The target is an ABM domain-containing protein from Actinomycetota.

Target sequence: MLIIAGTLRIEKPATEEVLEACRKMMKATHEESGCIDYVFSVDPIDPTVIHVYERWENDESLQAHFSAPHMEPFRSSMASWGVYDQDILKFQIGSTDKLR

Starting nanobody, numbered sequentially along the chain: EVQLVESGGGLVQAGGSLRLFCAASGFTVSSAVMAWLRQAPGKRREWVAYIASSGEKVYADSVRDRFTISRDNAKNTVSLQMNSLKPEDTAIYFCAANLEPDSYLLFSENSYTHWGQGTQVTVSS

Modelled complex:
């Protein structure tokens, strides 16, 4: 199991167009085999920060995601967001326990 | 040893065209994400365009429809055709590479691990 997590920083506060692109990408990606979670969230304090959280069953599912047909339209949208920084990490998960 | 060497920069009048080249050694350009970034005086280095290993090309809004990124696998080079140049395109242009082809967020300088020295482009009005 893998977690992809971190932040994107954009030049201007996230617009409705940015949010709509995120919703479309999340909806399409949730239908992919091996997708457990796929979330983009605008930071509630700083609207120029977008948090990324993904959970994938395995590396194969993540690799298939990079080739998904909804990726190209999403990348084209992101090219217009003014992304100037990213800090995204991939975590290999050995064990998972429910906190509560 | 990985090296990227840019060429083709210079002075051009507004409305003109220029073609930049990036010669790569130590890796195959078709196996990497190749990009152009630029830095205007007093600005942060900004992403301009990339070409993924798949051949997918993506452009910043400010250059879409004016610039074309291309790859020549036989010469192991990447080029940037720049048309309809504006004074605001004046910058040092850098060739950059990410050798991990499964990266998906490619829109900032910290997305790239290898860099050329840069080539100056100056657009006069």
């Amino acid at each position: 199991m893998l977690i992809i997590a971190g932040t994107l920083r954009i030049e201007k506060p996230a617009t409705e167009e940015v949010l709509e692109a995120c919703r479309k990408m999340m909806k399409a990606t949730h239908e992919e085999s091996g997708c457990i979670d796929y979330v983009f969230s605008v930071d509630p304090i700083d609207p120029t920060v977008i948090h990324v959280y993904e959970r994938w069953e395995n590396d194969e599912s993540l690799q298939a995601h990079f080739s998904a047909p909804h990726m190209e339209p999403f990348r084209s949208s992101m090219a217009s967001w003014g992304v100037y920084d990213q800090d995204i990490l991939k975590f290999q998960i050995g064990s998972t326990d429910k906190l509560r | 040893e990985v090296q990227l060497v840019e060429s083709g920069g210079g002075l051009v009048q507004a409305g003109g065209s220029l073609r930049l080249f990036c010669a790569a050694s130590g890796f195959t350009v078709s196996s990497a994400v190749m990009a152009w970034l630029r830095q205007a005086p007093g600005k942060r280095r900004e992403w301009v365009a990339y070409i993924a290993s798949s051949g997918e090309k993506v452009y910043a809004d400010s250059v879409r429809d004016r610039f074309t990124i291309s790859r020549d696998n036989a010469k192991n080079t990447v080029s940037l055709q720049m048309n309809s140049l504006k004074p605001e395109d004046t910058a040092i242009y850098f060739c950059a590479a990410n050798l991990e082809p499964d990266s998906y967020l490619l829109f900032s300088e910290n997305s790239y691990t290898h860099w050329g020295q840069g080539t100056q482009v100056t657009v006069s009005s």

Every structure and outcome here is a computational prediction, and nothing has been measured.

What does p.Val58Leu + p.Ser111Ala do to the starting nanobody? The pair is predicted to be advantageous and becomes the baseline, the design on which new mutations are made. In the binder's CDR2 loop, Val58 only grazes target Arg75 and Ala79, whereas the longer leucine rests against Arg75 and Ser76 on that helix. In CDR3, Ala111 gives up serine's hydrogen bond to target Gln86, but binder Ser108 forms one instead. Closer packing on the helix may explain the gain, though neither mutation is tested alone.

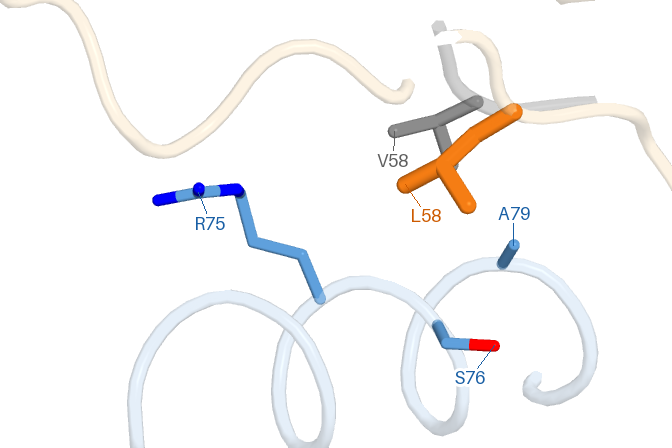
The p.Val58Leu site, with the old side chain in gray, the new one in orange, and target Arg75, Ser76 and Ala79 in blue. The close-ups each come from a single predicted structure, whose polar contacts are dashed; the text goes by what most predictions agree on, which may be fewer bonds.

How does p.Glu56Lys + p.Leu105Asn fare? It ranks far lower and is dropped. In the baseline, binder Glu56 forms a salt bridge with target Arg75, and CDR3's Leu105 nestles against target Leu8, Met78 and Ile88. The variant cannot be placed reliably on the target, so its contacts are unknown. Reversing the charge beside Arg75 could be costly, as could putting a polar amide among hydrophobic side chains.

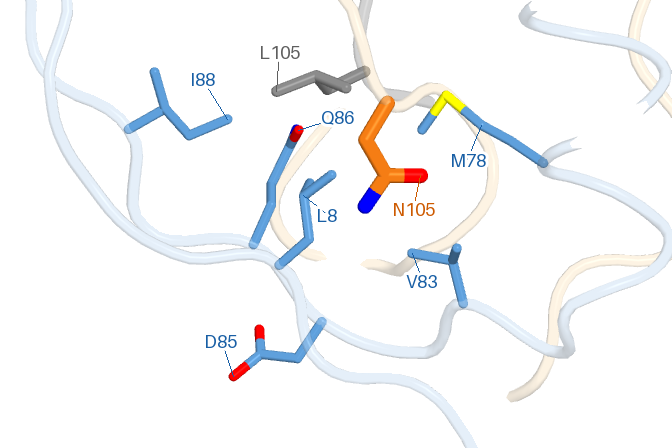
The p.Leu105Asn site with target Leu8, Met78, Gln86 and Ile88.

What about p.Leu58Val + p.Asn110Ser? This combination is expected to reduce affinity, so the baseline stays. Valine again makes only light contact with the target helix. In CDR3, Ser110 keeps asparagine's hydrogen bond to the backbone of target Gln86 but loses the one to Asp85. Both side chains may simply be too short.

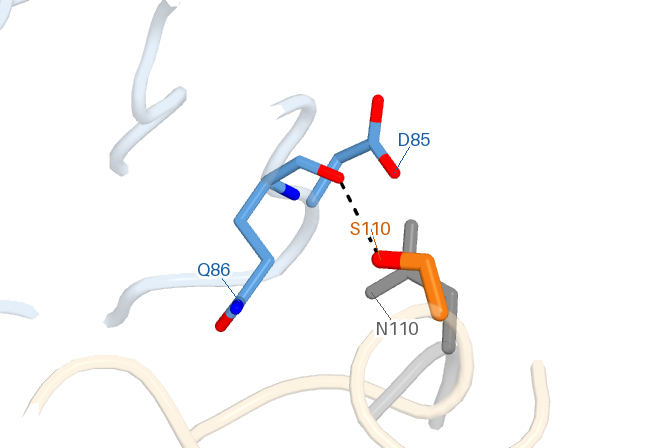
The p.Asn110Ser site beside target Asp85 and Gln86.

What happens with p.Phe107Arg + p.Ser108Met in CDR3? The calculation strongly disfavors the pair, and it is discarded. Binder Phe107 normally lies against target Arg75, Met78, Ala79 and Val83, while binder Ser108 sits along the target strand at Tyr84 and Asp85. No trustworthy complex emerges for the variant, but a positive charge in a largely hydrophobic site and extra bulk against the strand are both plausible problems.

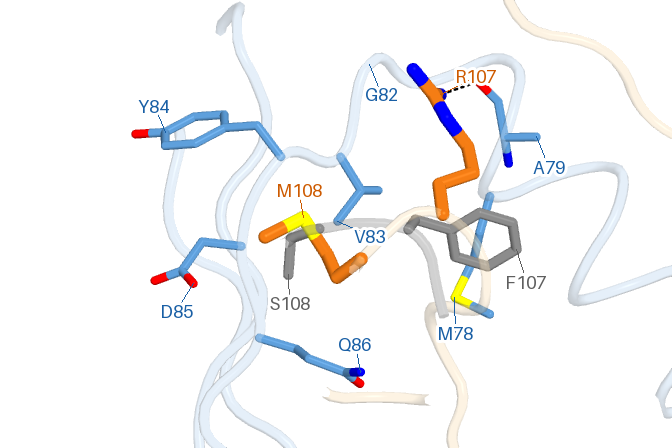
A view of p.Phe107Arg + p.Ser108Met with target Met78, Ala79 and Gly82 through Gln86.

And p.Leu106Asn + p.Ser108Ala? This pair ranks higher and joins the baseline. Binder position 106 only brushes target Gln86, before and after. Ala108 still lies against target Tyr84 and Asp85 but lacks the hydroxyl that bonded to Gln86, and elsewhere binder Asp102 gains a hydrogen bond to target Gln63. The serine's bond appears dispensable, although the contacts leave the source of the gain unclear.

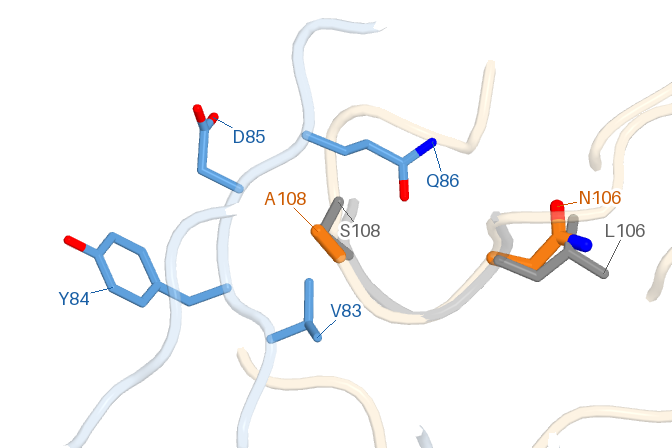
A view of p.Leu106Asn + p.Ser108Ala along target Val83 through Gln86.

Where does p.Ala108Thr + p.Ala111Glu land? It ranks lower and is set aside. Thr108 extends its contacts to target Val83, and Glu111 hydrogen-bonds to target Gln86, but binder Leu105 shifts from target Ile88 toward Gln86. The branched threonine may nudge the loop out of place. New contacts at the mutated positions do not guarantee a better design.

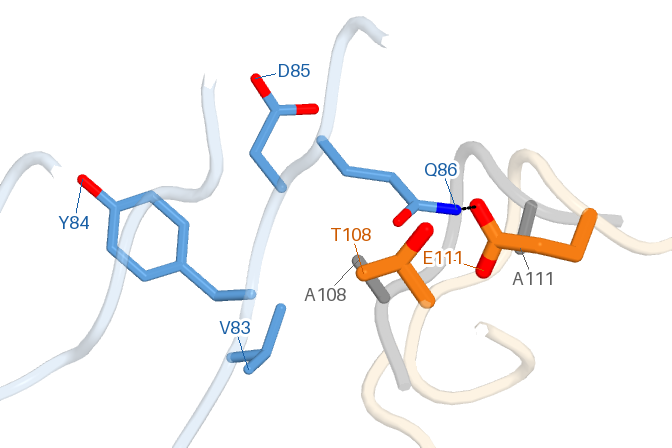
The p.Ala108Thr + p.Ala111Glu sites with target Val83 through Gln86.

What is the effect of p.Tyr50Asp + p.Asp102Ile? It is predicted to be damaging, and the baseline holds. In CDR2, Asp50 makes a salt bridge with target Arg75, which tyrosine hardly reached, but binder Glu56 loses its own bridge to that arginine. Ile102 gives up aspartate's hydrogen bond to target Gln63 and most of its contact with Phe66. The design seems to trade one salt bridge for another while loosening CDR3.

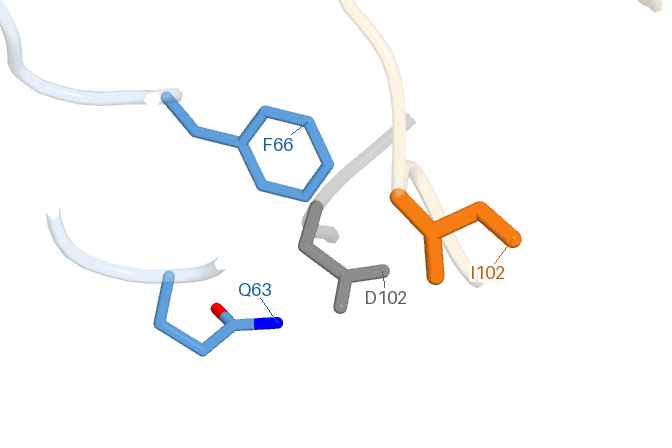
The p.Asp102Ile site near target Gln63 and Phe66.

How does the calculation treat p.Leu58Tyr + p.Asp102Leu + p.Asn110Gln? The trio is strongly disfavored and is not kept. It alters the binder's contacts with target Arg75 and Ser76, with Gln63 and Phe66, and with Asp85 and Gln86, respectively. Leucine cannot replace aspartate's side-chain hydrogen bond, and the other replacements may be too large. With no dependable model of the complex, the blame cannot be divided.

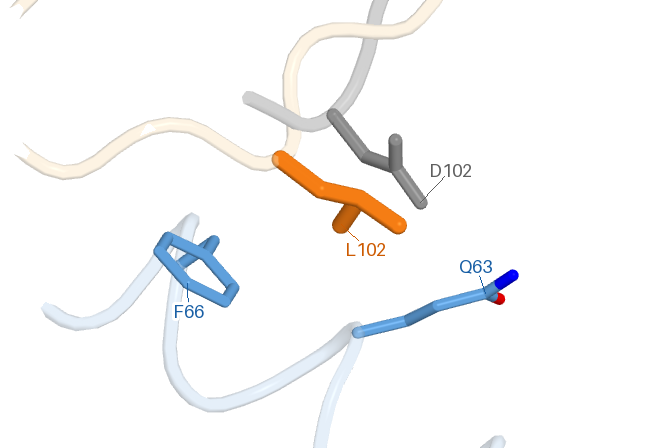
A view of p.Asp102Leu with target Gln63 and Phe66.

What comes of p.Leu58Gly + p.Tyr59Phe in CDR2? The pair is expected to reduce affinity sharply and is dropped. Glycine has no side chain to take over leucine's packing against target Arg75 and Ser76, while binder position 59 skims target Ala79 with either ring. Binder Ala108 also loses its contact with target Tyr84. Removal of the leucine looks the likelier cause.

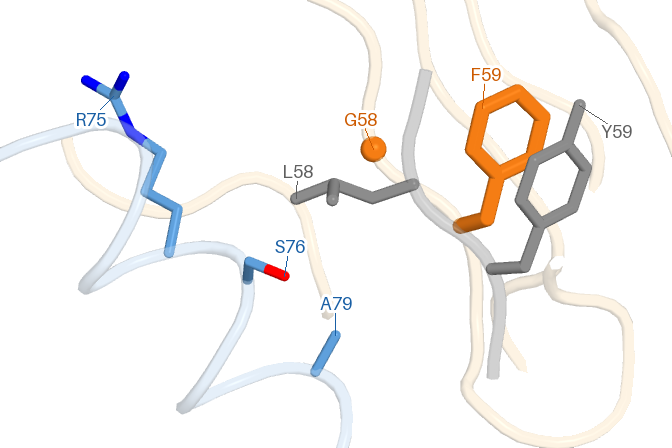
The p.Leu58Gly + p.Tyr59Phe sites facing target Arg75, Ser76 and Ala79.

What about p.Ala52Arg + p.Leu105Gly + p.Glu109Asp? The calculation favors this set, and all three mutations enter the baseline. In CDR2, Arg52 reaches target Arg75 and lies against it despite their like charges, where alanine had no lasting contact. Gly105 sheds leucine's contacts with target Leu8, Met78 and Ile88 but keeps the backbone hydrogen bond to Gln86. Binder position 109 has no steady partner either way.

Elsewhere, binder Asp61 gains a hydrogen bond to target Ser80, binder Ser103 gains a backbone hydrogen bond with target Arg75, and binder Tyr104 meets target Tyr38. Glycine's flexibility may let the loop settle in a way that asparagine would not, but this round cannot separate the mutations.

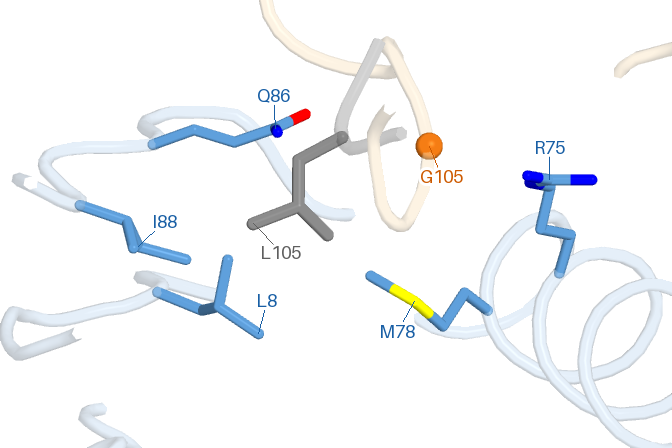
The p.Leu105Gly site among target Leu8, Arg75, Met78, Gln86 and Ile88.

How does p.Asp102Pro + p.Phe107Tyr + p.Ala108Val compare? It ranks far lower, leaving the baseline in place. There, binder Asp102 touches target Phe66, and binder Phe107 and Ala108 both pack against the target and make backbone hydrogen bonds with its Gln86. The variant has no reliable binding arrangement. Proline may restrict the loop, and the added hydroxyl and methyl groups may not fit.

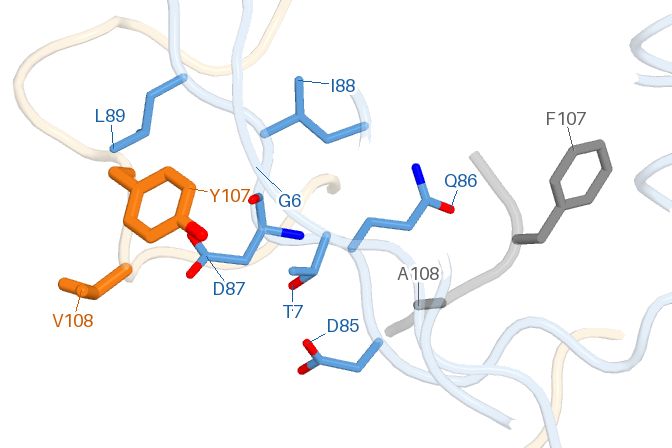
The p.Phe107Tyr + p.Ala108Val sites, with the variant laid onto the earlier design's pose, near target Gly6, Thr7 and Asp85 through Leu89.

What does p.Ala108Gly do by itself? It is predicted to be severely damaging and is rejected. Alanine lies against target Tyr84, Asp85 and Gln86 and makes a backbone hydrogen bond with Gln86, whereas glycine retains only a faint touch on Tyr84. More distant contacts go too, including binder Asp61's bond to target Ser80. A single methyl group appears to help seat the loop, through packing, backbone stiffness or both.

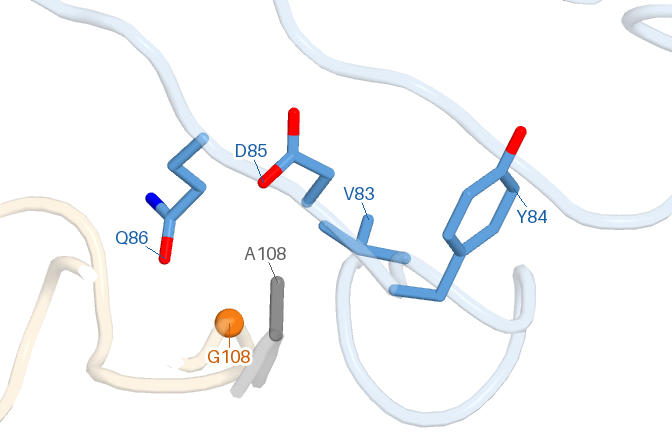
The p.Ala108Gly site along target Val83 through Gln86.

And p.Tyr104Met by itself? This CDR3 mutation is expected to enhance affinity and is carried forward. Tyrosine contacts target Tyr38, Phe66 and Met71 and hydrogen-bonds to Glu54 and His65. Methionine gives these up and settles against target Leu8, Phe40 and Met78, keeping the backbone hydrogen bond with Arg75. Its flexible, nonpolar chain probably suits this hydrophobic patch, part of which binder Leu105 used to cover.

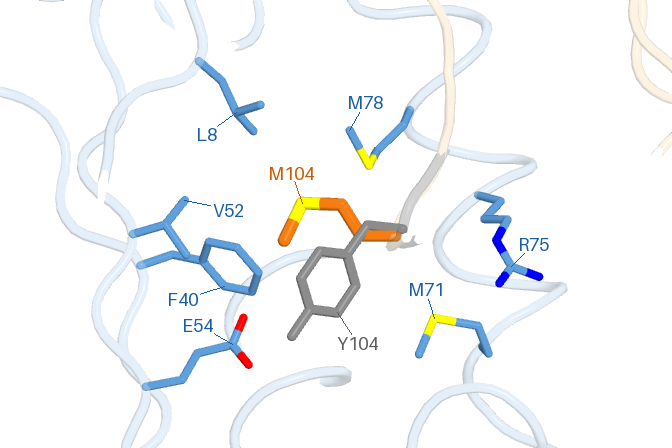
The p.Tyr104Met site with target Leu8, Phe40, Glu54, Met71 and Met78.

What follows from p.Asp102Phe + p.Asn106Asp + p.Phe107Met? The set is heavily disfavored by the calculation and is discarded. Binder positions 102 and 106 keep much the same contacts, with target Phe66 and Gln86 respectively. Met107 holds on to target Met78 and Ala79 but loses Arg75, Val83 and the backbone bond with Gln86, and binder Met104 slips off target Leu8. This suggests that the phenyl ring spans helix and strand better, though the other mutations may contribute.

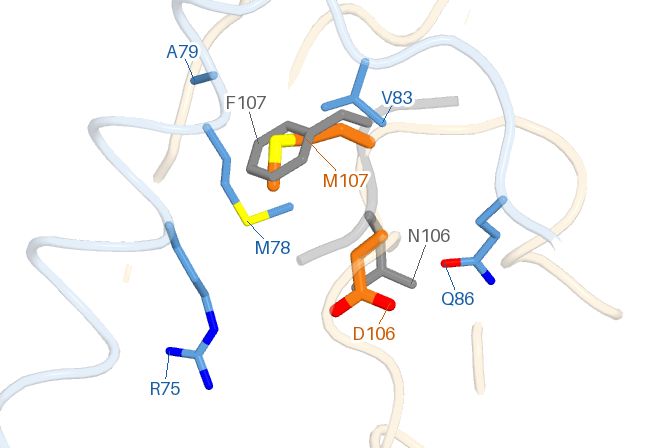
A view of p.Asn106Asp + p.Phe107Met with target Arg75, Met78, Ala79, Val83 and Gln86.

How does p.Glu56Asn + p.Asn106Gln + p.Ala111Asn turn out? It ranks lower, so the baseline is unchanged. Asn56 replaces a like-charge encounter with target Glu72 by a hydrogen bond, but forfeits the salt bridge to Arg75. Gln106 still only grazes target Gln86. Asn111 packs against that glutamine more closely than alanine did, while binder Ala108 loses its hold on target Val83 and Gln86. The losses apparently outweigh the gains.

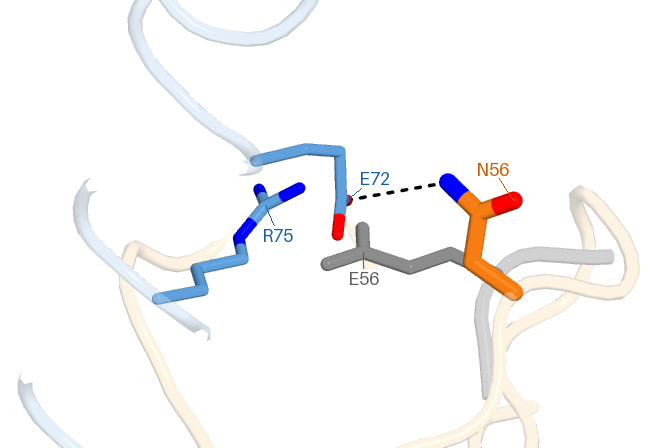
The p.Glu56Asn site beside target Glu72 and Arg75.

What happens with p.Asp102Gln + p.Ala108Met? The pair is expected to reduce affinity greatly and is not retained. Gln102 still meets target Phe66, and Met108 still covers target Val83 through Gln86, but without alanine's backbone hydrogen bond. Binder Asp61 parts from target Ser80, and binder Ser103 loses its bond with target Arg75. The longer side chain at 108 may prop the surfaces apart.

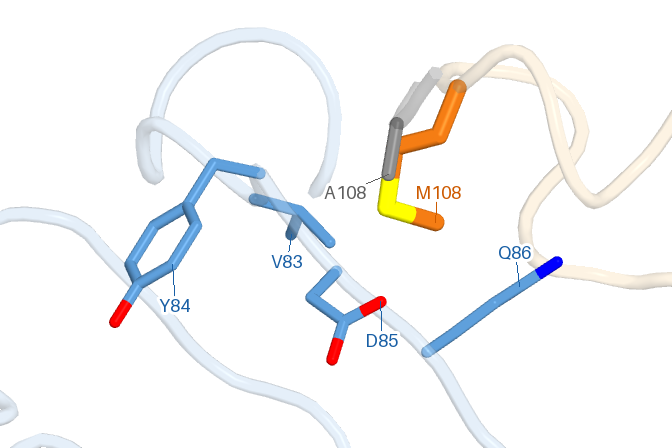
A view of p.Ala108Met against target Val83 through Gln86.

What does p.Leu58Trp do? It is predicted to be highly damaging, and leucine stays. Tryptophan keeps contact with target Ser76 but loses Arg75, while binder Asp61 and Asp102 come away from target Ser80 and Phe66, respectively. The large, rigid ring probably fits the helix poorly and shifts the nanobody.

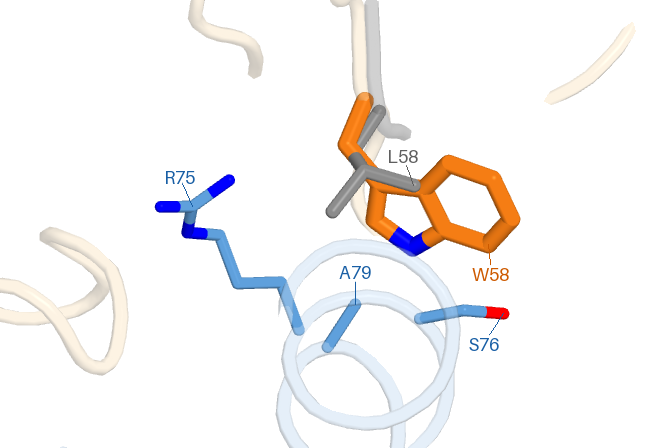
The p.Leu58Trp site facing target Arg75, Ser76 and Ala79.

The best design overall carries p.Ala52Arg + p.Val58Leu + p.Tyr104Met + p.Leu105Gly + p.Leu106Asn + p.Ser108Ala + p.Glu109Asp + p.Ser111Ala. It ranks far higher than the starting nanobody, and its interface is predicted with confidence.

Final sequence: EVQLVESGGGLVQAGGSLRLFCAASGFTVSSAVMAWLRQAPGKRREWVAYIRSSGEKLYADSVRDRFTISRDNAKNTVSLQMNSLKPEDTAIYFCAANLEPDSMGNFADNAYTHWGQGTQVTVSS

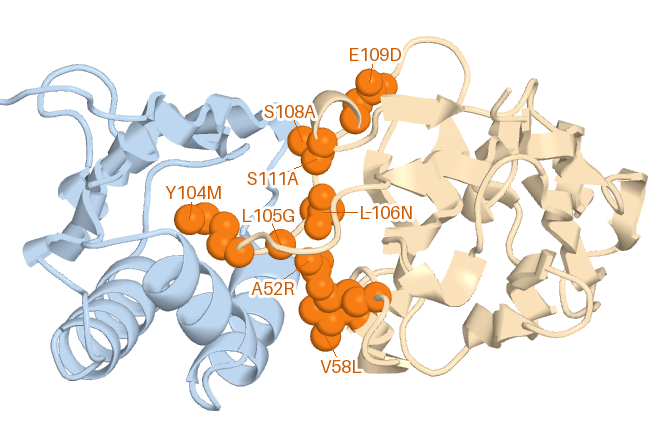
The whole final complex, with the target in pale blue, the binder in pale orange and the side chains that differ from the start as orange spheres.

For this target, the predictions favor a CDR3 that fits closely between the helix around Arg75 and the strand around Gln86. On the binder, that means a flexible hydrophobic methionine at 104 reaching target Leu8, Phe40 and Met78, a phenylalanine at 107 bridging helix and strand, and a small alanine at 108. Single mutations support the choices at 104 and 108, although methionine is tested only beside Gly105. Backbone hydrogen bonds tie binder positions 105, 107 and 108 to target Gln86, and the amide of binder Asn110 suits target Asp85 and Gln86.

Around that core, the favored binder has a medium-sized leucine at 58 against the helix, an acidic Glu56 paired with target Arg75, Arg52 alongside that same arginine, and Asp102 against target Phe66. Framework residues Arg44, Trp47 and Asp61 add contacts with target Glu11, Ala79 and Ser80, respectively.

The predictions argue most directly against glycine at binder position 108 and tryptophan at 58. With less certainty, because these mutations come in groups, they also disfavor larger residues at 108, smaller ones at 58, loss of the negative charge at 56, and the tested replacements of Asp102, Phe107 and Asn110. A new hydrogen bond or salt bridge tends not to pay off when existing contacts are displaced along the way.